# Fitting a nanobody to a CHC2 zinc finger protein

How does a binder grip a surface that mixes aromatic rings, flexible charged side chains and polar backbone? That is the problem posed by this site on a CHC2-type zinc finger domain-containing protein from Bacillota. Its short strands and loops present tryptophans and histidines among arginines, lysine and aspartate.

Target sequence: MTDVFREVRERVSAQDAARHYGLTFDRRGWALCPFHADKHPSMSFHKGRFRCWVCDVGGDSIDLTARLLGLDAMGAVERLNADFALALPLHRKPTQAEAQQARRRLEVAGAHNAFEEWRSEFINRLNAAFREGHLLLLEDDLDMGRLTDGQAVAIRMHETFEHWSDALMFGTPEEQAQIFRERRAITKWIDKVLNP

Starting nanobody: QVQLVETGGGLVQAGGSLRLSCAASGNFDSDDPMGWFRQAPGKQRELVAAILSDGSAFYADSVKGRFTISRDNTKGSVYLQMNSLKPEDTAVYYCAADDFDDRRPRMTYWGRGTQVTVSS

Folding the sequences together gives this model.
């Protein structure tokens, strides 16, 4: 039983793929990122994976090839198989068990990616609300007897915004899931500070 | 889980210097890349500097020549020496670390951030 995605990832590093497809490298082994207008090499390679530190794209050789050539994941595997002469059996019909496992991996990966996109964005919003409250509390003319609605919420919720951000950044999956379930209520508090 | 804790922020006059430190705890792989990001009010979070375990580094154009990133792989620590500070450098600075085993393209771990305020 051949997991062709695993075989390609293990046999072709992202750096190998980047060199093959013509990315420009400096003497440190960093590349100019082809996915944004890069002036200085911002794409690093480590443990067979790549990351651009400016546009925050990254992955393995399959991800790099797919993004470079505009292919889906299987198309990238097919291209790498051919270009690196891997001789993998790409068109074997999968067994029912293999097909079911592949569908489950895709479903889990898709849900995980969506949650992580939400988590990253929500952390940014919580941190913005926390910082706005902090800046309000530092104003020289702050009048505790005459707070705007936003100022009042910022003061009341300062530690709570910090807690929610910490739970999403450092918490267990269960703690993160609880914040996710409460996201609409939390958004109402965030909006009172950021969109008064 | 990995925790990142930033220290060293504060208020400083323009032209001054600050040194930020970030300590990683938990199951952090000291071989993974680390970096500093910052976010000013109303702006998107942006990279300041990144460093690999071999010491090679990348700097945003706005800080190149003024800031120096370094790391201590034995302690799991990363540092940002900030010289010739400008009011435009005012932001919350975040330490971040990647987990390459996690196959995702994003930094996996983030600190809460430390405020740096540069007065003119």
């Amino acid at each position: 039983m051949t997991d062709v995605f695993r075989e390609v990832r293990e046999r072709v590093s992202a750096q190998d793929a980047a060199r093959h497809y013509g990315l420009t490298f400096d003497r440190r082994g960093w590349a100019l990122c082809p996915f944004h207008a890069d002036k200085h090499p911002s794409m690093s390679f480590h443990k067979g994976r790549f990351r651009c530190w400016v546009c925050d794209v990254g992955g393995d050789s399959i991800d790099l090839t797919a993004r470079l050539l505009g292919l889906d994941a299987m198309g990238a595997v097919e291209r790498l198989n051919a270009d690196f002469a891997l001789a993998l059996p790409l068109h074997r019909k999968p067994t029912q068990a293999e097909a079911q496992q592949a569908r489950r991996r895709l479903e889990v990966a898709g849900a995980h990616n969506a949650f992580e996109e939400w988590r990253s964005e929500f952390i940014n919003r919580l941190n913005a609300a926390f910082r706005e409250g902090h800046l309000l509390l530092l104003e020289d003319d702050l009048d505790m007897g005459r707070l705007t609605d936003g100022q009042a919420v910022a003061i009341r919720m300062h530690e709570t915004f910090e807690h929610w951000s910490d739970a999403l950044m450092f918490g267990t999956p269960e703690e993160q899931a609880q914040i996710f379930r409460e996201r609409r209520a939390i958004t109402k508090w965030i909006d009172k500070v950021l969109n008064p | 889980q990995v925790q990142l804790v930033e220290t060293g922020g504060g208020l400083v006059q323009a032209g001054g210097s600050l040194r930020l430190s970030c300590a990683a705890s938990g199951n952090f792989d000291s071989d993974d890349p680390m970096g500093w990001f910052r976010q000013a009010p109303g702006k998107q979070r942006e990279l300041v500097a990144a460093i690999l375990s071999d010491g090679s580094a990348f700097y945003a154009d706005s800080v190149k020549g003024r800031f120096t990133i370094s790391r201590d792989n034995t302690k799991g620590s990363v540092y940002l020496q900030m010289n010739s500070l400008k009011p435009e450098d005012t932001a919350v600075y975040y330490c971040a670390a990647d987990d390459f085993d996690d196959r995702r393209p994003r930094m996996t771990y983030w600190g809460r951030g430390t405020q740096v305020t540069v007065s003119s």

All structures and outcomes here are model predictions, untested by experiment. Numbering runs sequentially along each chain, without an antibody scheme. Each design makes substitutions in the nanobody and is compared with the reference, the best design so far.

## The CDR loops across the site

Under L52Q and P105G, the predicted interface is neither stronger nor weaker. In CDR2, glutamine lies against target Trp30 and Ser44, as leucine does. In CDR3, the backbone hydrogen bond at position 105 moves from target Arg51 to Gly58, while binder Arg103 loses its salt bridge to target Asp60. Gains and losses may cancel, and the starting design remains the reference.

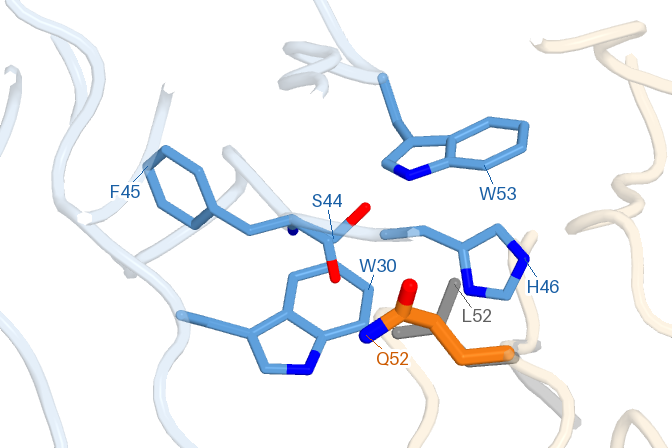
L52Q near target Trp30 and Ser44, with the old side chain gray, the new one orange and target residues blue. Throughout, dashed lines are the polar contacts of just the one model drawn; some don't hold up in repeat predictions, and the text doesn't count them.

In the D31Q and A57H variant, modelled recognition of the target is intact, though no better. CDR1 position 31 gives up its salt bridge to target Lys47 but keeps its backbone hydrogen bond to His46. CDR2 position 57 likewise keeps its backbone bond to target Arg28. Such bonds need no particular side chain, which may explain the tolerance. Neither substitution is kept.

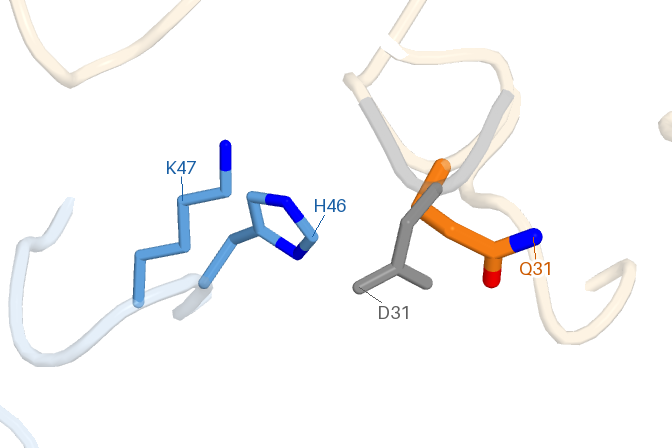
D31Q beside target His46 and Lys47.

After S56G and F100H, predicted binding deteriorates, and the complex cannot be placed with confidence. Glycine removes the CDR2 hydroxyl at a position that hydrogen-bonds to target Trp30. Histidine puts a more polar ring where CDR3 Phe100 meets target His46, Lys47 and Arg49. Either could be responsible, and both are dropped.

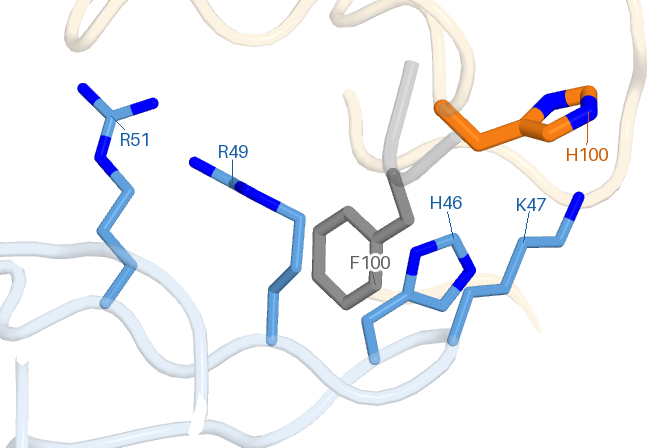
F100H with target His46, Lys47, Arg49 and Arg51.

## The end of CDR3 and the CDR2 face

With R106Q and M107I, binding is expected to increase relative to the reference. The pose shifts, and Gln106 rests against target Asp56 in place of the arginine's backbone bond to Arg51. Ile107 keeps methionine's contacts with target Arg51 and Trp53, and adds both packing and a backbone hydrogen bond to Asp56. Binder Asp98 now reaches target Trp53 too. Less positive charge near Arg51 and a more compact hydrophobe could both help, but their shares cannot be separated. This becomes the reference.

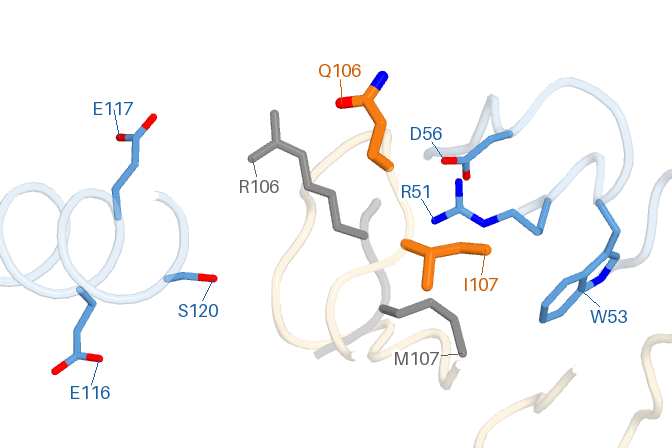
R106Q and M107I near target Arg51, Trp53 and Asp56.

For the binder carrying L52M and S53I, association is predicted to be disfavored. Methionine retains leucine's contacts with target Trp30 and Ser44 and extends to His46, which binder position 53 only grazes as either serine or isoleucine. The contacts do not explain the loss, and the reference stands.

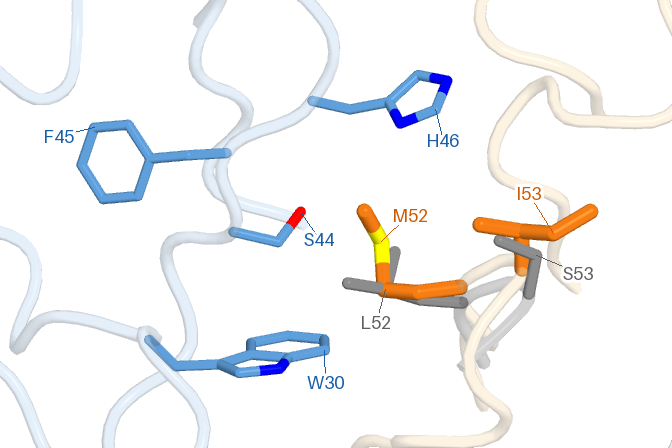
L52M and S53I near target Trp30, Ser44 and His46.

Under F58H and P105G, computed affinity moves upward. In CDR2, histidine keeps phenylalanine's contacts with target Trp30, His40 and Ser42, gives up Val54, and hydrogen-bonds to the backbone of Pro41 instead of just leaning on that residue. A polar ring seems well suited to this loop. Gly105 preserves the backbone bonds that proline makes to target Arg51 and Gly58 in the reference. The new bond is a tempting explanation, but neither substitution is tested alone. Both are carried forward.

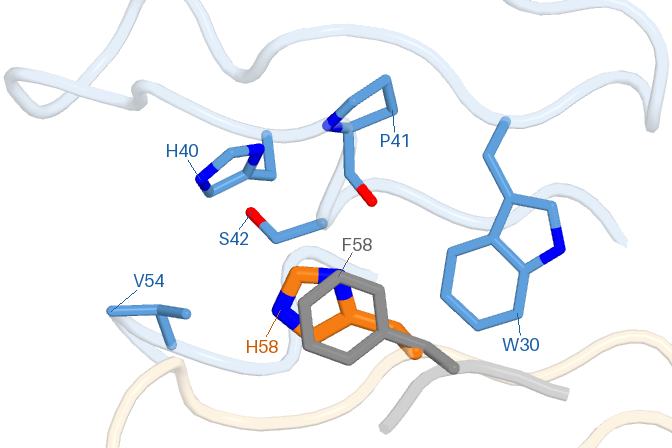
F58H among target Trp30, His40, Pro41, Ser42 and Val54.

## CDR3 and the target's arginines

With D98Y and G105Q, the modelled interface becomes much weaker, with no reliable pose. Binder Asp98 forms a salt bridge with target Arg51 and touches Trp53; tyrosine removes that charge and adds bulk. Glutamine introduces a side chain where Gly105 bonds to the target through its backbone. Lost charge pairing or crowding could be the cause, and the pair is discarded.

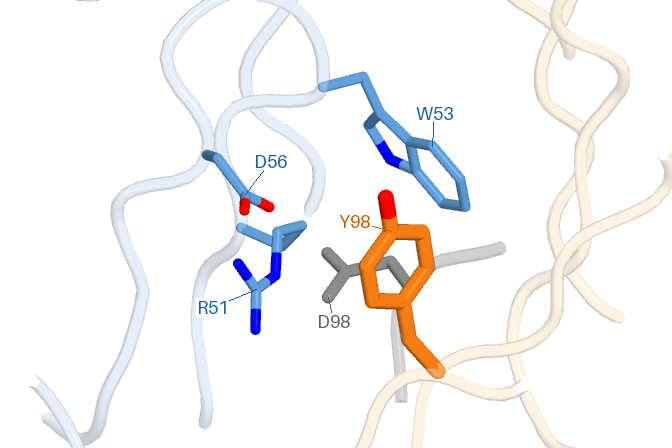
D98Y beside target Arg51, Trp53 and Asp56.

In the R103L variant, predicted recognition is essentially unchanged. Binder Arg103 has no persistent partner in the reference. Leucine finds target Val108 in a shifted pose, while framework Tyr94 loses contact with target Arg131. Position 103 appears to contribute little, and arginine stays.

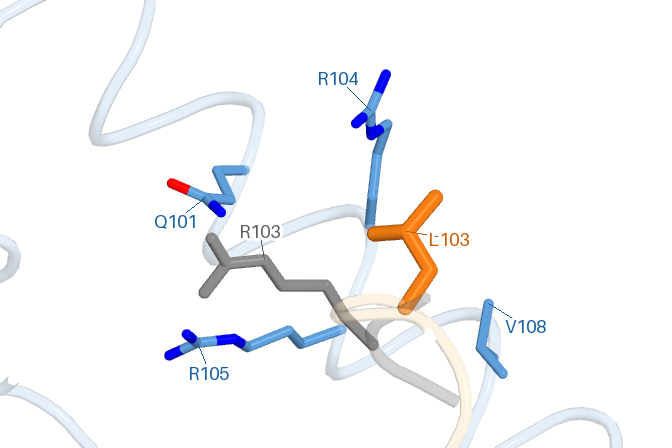
R103L near target Arg104, Arg105 and Val108, with the old binder overlaid on the new pose.

After F100P, predicted binding improves. Phenylalanine touches target His46, Arg49, Phe50 and Arg51, whereas proline touches His46 and Lys47 and retains the backbone hydrogen bond to Arg49. The large ring is evidently dispensable. Proline restricts the backbone and may hold CDR3 in a shape suited to that bond. This is the new reference.

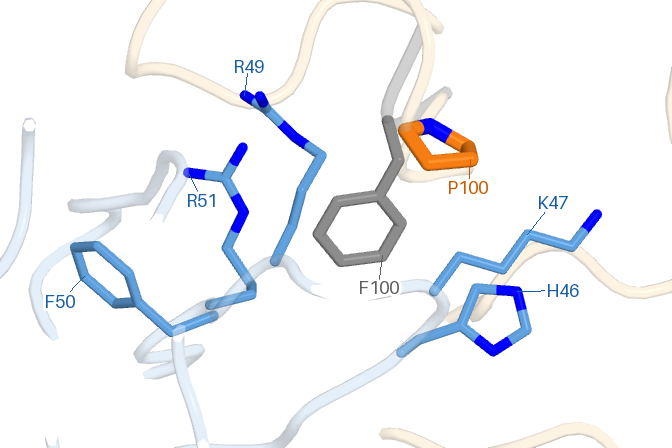
F100P with target His46, Lys47, Arg49, Phe50 and Arg51.

## Around Trp30 and Trp53

Once P33H and L52F are introduced, binding is expected to fall far below the reference, and no dependable pose emerges. CDR1 Pro33 normally sits against target His46 and Trp53, and binder Leu52 against Trp30 and Ser44. Two aromatic rings may overfill this region, though either alone might be to blame. Neither is retained.

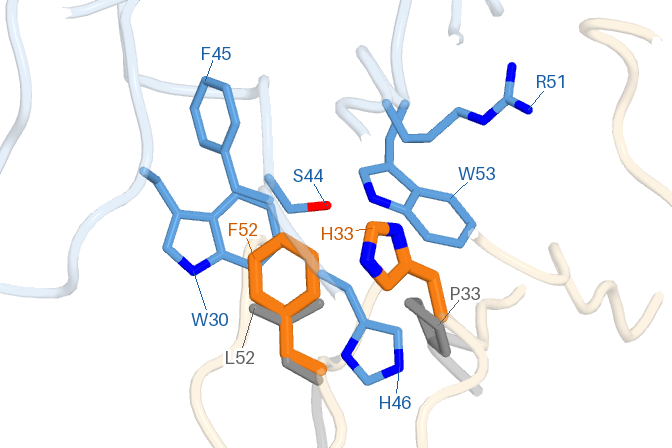
P33H and L52F, overlaid on the earlier pose, near target Trp30, Ser44, His46 and Trp53.

For the binder carrying S56D, modelled association is less favorable than for the reference. Binder Ser56 touches target Arg28 and Trp30 and hydrogen-bonds to the latter. Aspartate keeps only the Arg28 contact, with no salt bridge in return. Losing Trp30 is the likely cost, consistent with the earlier decline in the design containing S56G. Serine stays.

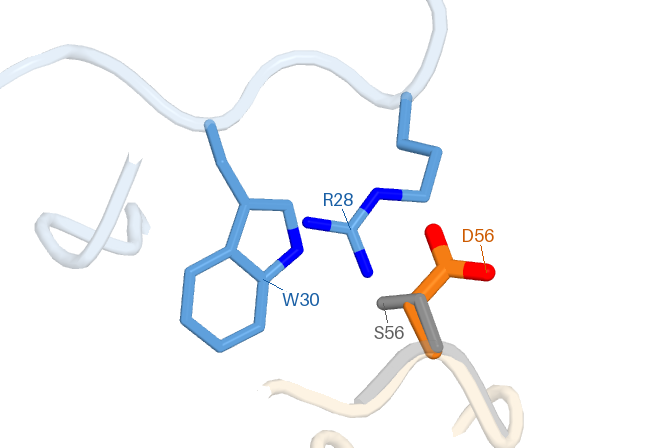
S56D beside target Arg28 and Trp30, with the old binder overlaid on the new pose.

Under A50F, predicted affinity drops sharply, leaving no credible placement of the binder. Ala50, at the base of CDR2, sets its methyl group against target Trp53. A phenyl ring probably needs more room than this spot offers, and it is not kept.

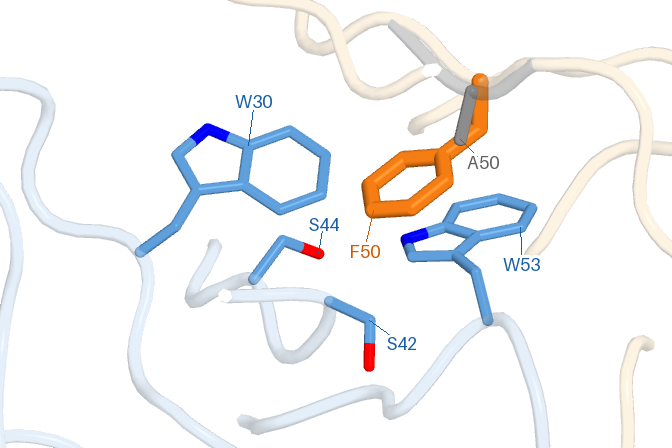
A50F, overlaid on the earlier pose, near target Trp30 and Trp53.

With P33Y and L52V, the computed interface is far weaker and the pose is again uncertain. Tyrosine enlarges the residue facing target His46 and Trp53, while valine shortens the one reaching Trp30 and Ser44. Both designs with an aromatic at position 33 fare badly, suggesting limited space, but both also alter Leu52. The reference is unchanged.

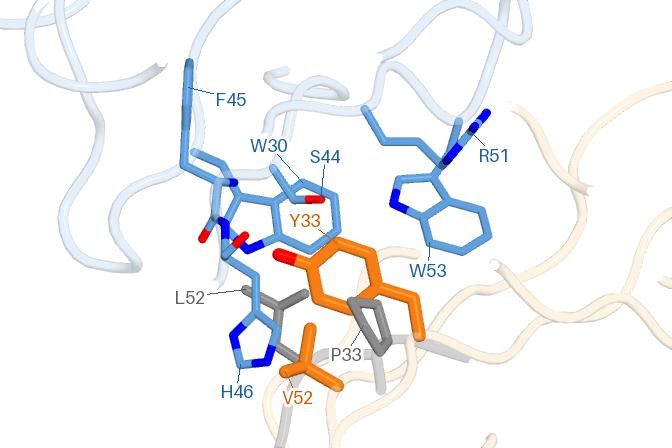
P33Y and L52V near target Trp30, Ser44, His46 and Trp53.

In the A50S variant, predicted recognition is much poorer, with no well-defined complex. Serine adds only a hydroxyl to the methyl that meets target Trp53, so bulk alone is an unlikely explanation. Burying a polar group against the indole without a partner may be costly. Alanine is retained.

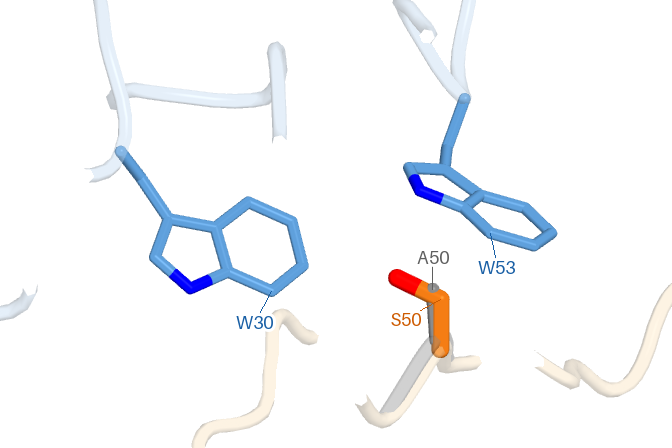
A50S, overlaid on the earlier pose, near target Trp30 and Trp53.

After I107N, modelled binding deteriorates severely. Isoleucine contacts target Arg51, Trp53 and Asp56, but asparagine holds no lasting contact. Binder Asp98 also loses target Trp53, and binder Gly105 its bond to Gly58. A hydrophobe here, whether the original methionine or isoleucine, seems to anchor this stretch of CDR3. The substitution is dropped.

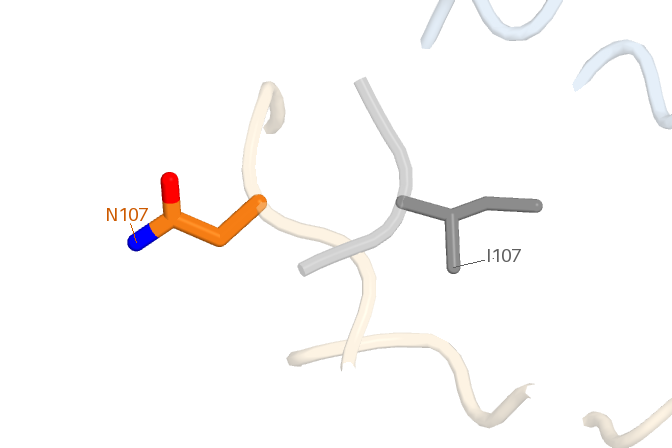
I107N, with the old binder overlaid on the new pose and no target residue close enough to draw.

With A50I, binding is expected to decrease greatly relative to the reference. Isoleucine touches target Trp30 as well as alanine's partner Trp53, and binder Asp32 gains bonds to His46 and Lys47. However, framework Phe37 loses target Trp53, while binder Gly105 loses Gly58 and Ile107 loses Arg51. The larger side chain may wedge the surfaces apart. Taken together, the three substitutions suggest that position 50 must be both small and nonpolar.

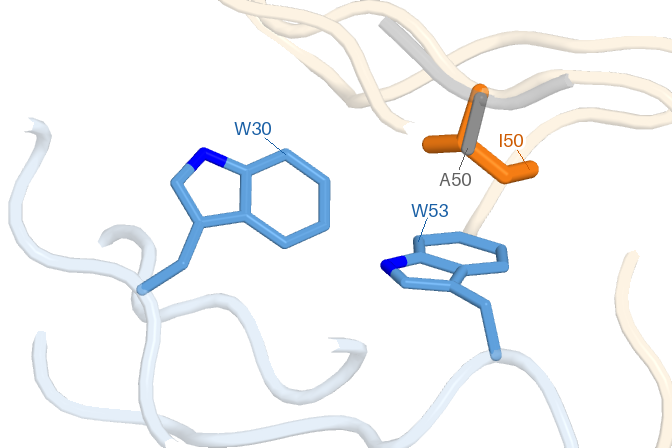
A50I with target Trp30 and Trp53, the old binder overlaid on the new pose.

## The interface as a whole

The best design carries F58H, F100P, P105G, R106Q and M107I. It is predicted to bind far better than the start, with a confidently modelled interface.

Final nanobody: QVQLVETGGGLVQAGGSLRLSCAASGNFDSDDPMGWFRQAPGKQRELVAAILSDGSAHYADSVKGRFTISRDNTKGSVYLQMNSLKPEDTAVYYCAADDPDDRRGQITYWGRGTQVTVSS

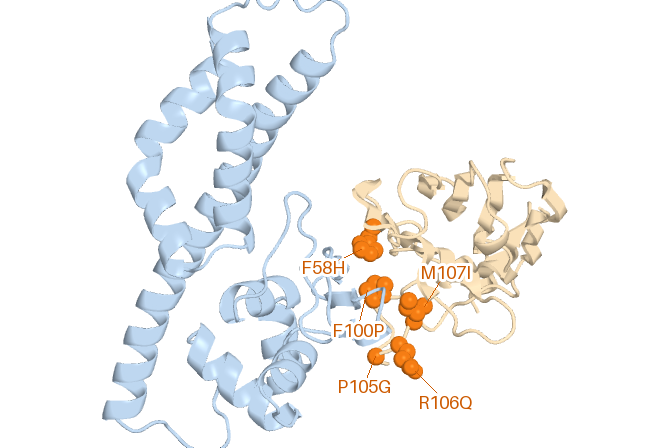
The final complex, with the target pale blue, the binder pale orange and the substituted side chains as orange spheres.

The predictions favor a close, largely nonpolar fit around target Trp53, supplied by binder Pro33, Phe37, Leu47, Ala50 and Ile107. Position 50 is best left as alanine, and 107 hydrophobic. Against target Trp30, they favor leucine at 52 (glutamine appears tolerable), a small hydrogen-bonding serine at 56, and histidine at 58, which also bonds to the backbone of target Pro41.

In CDR3, the favored arrangement pairs Asp98 with target Arg51 and sets Gln106 against Asp56. Pro100, Gly105 and Ile107 make backbone bonds to target Arg49, Arg51, Gly58 and Asp56. The side chains at 31, 57 and 103 look more forgiving. The models argue against extra bulk or polarity at 50, a polar residue at 107 and aspartate at 56. Less certainly, since these come only in pairs, they disfavor aromatics at 33 and the loss of the acid at 98.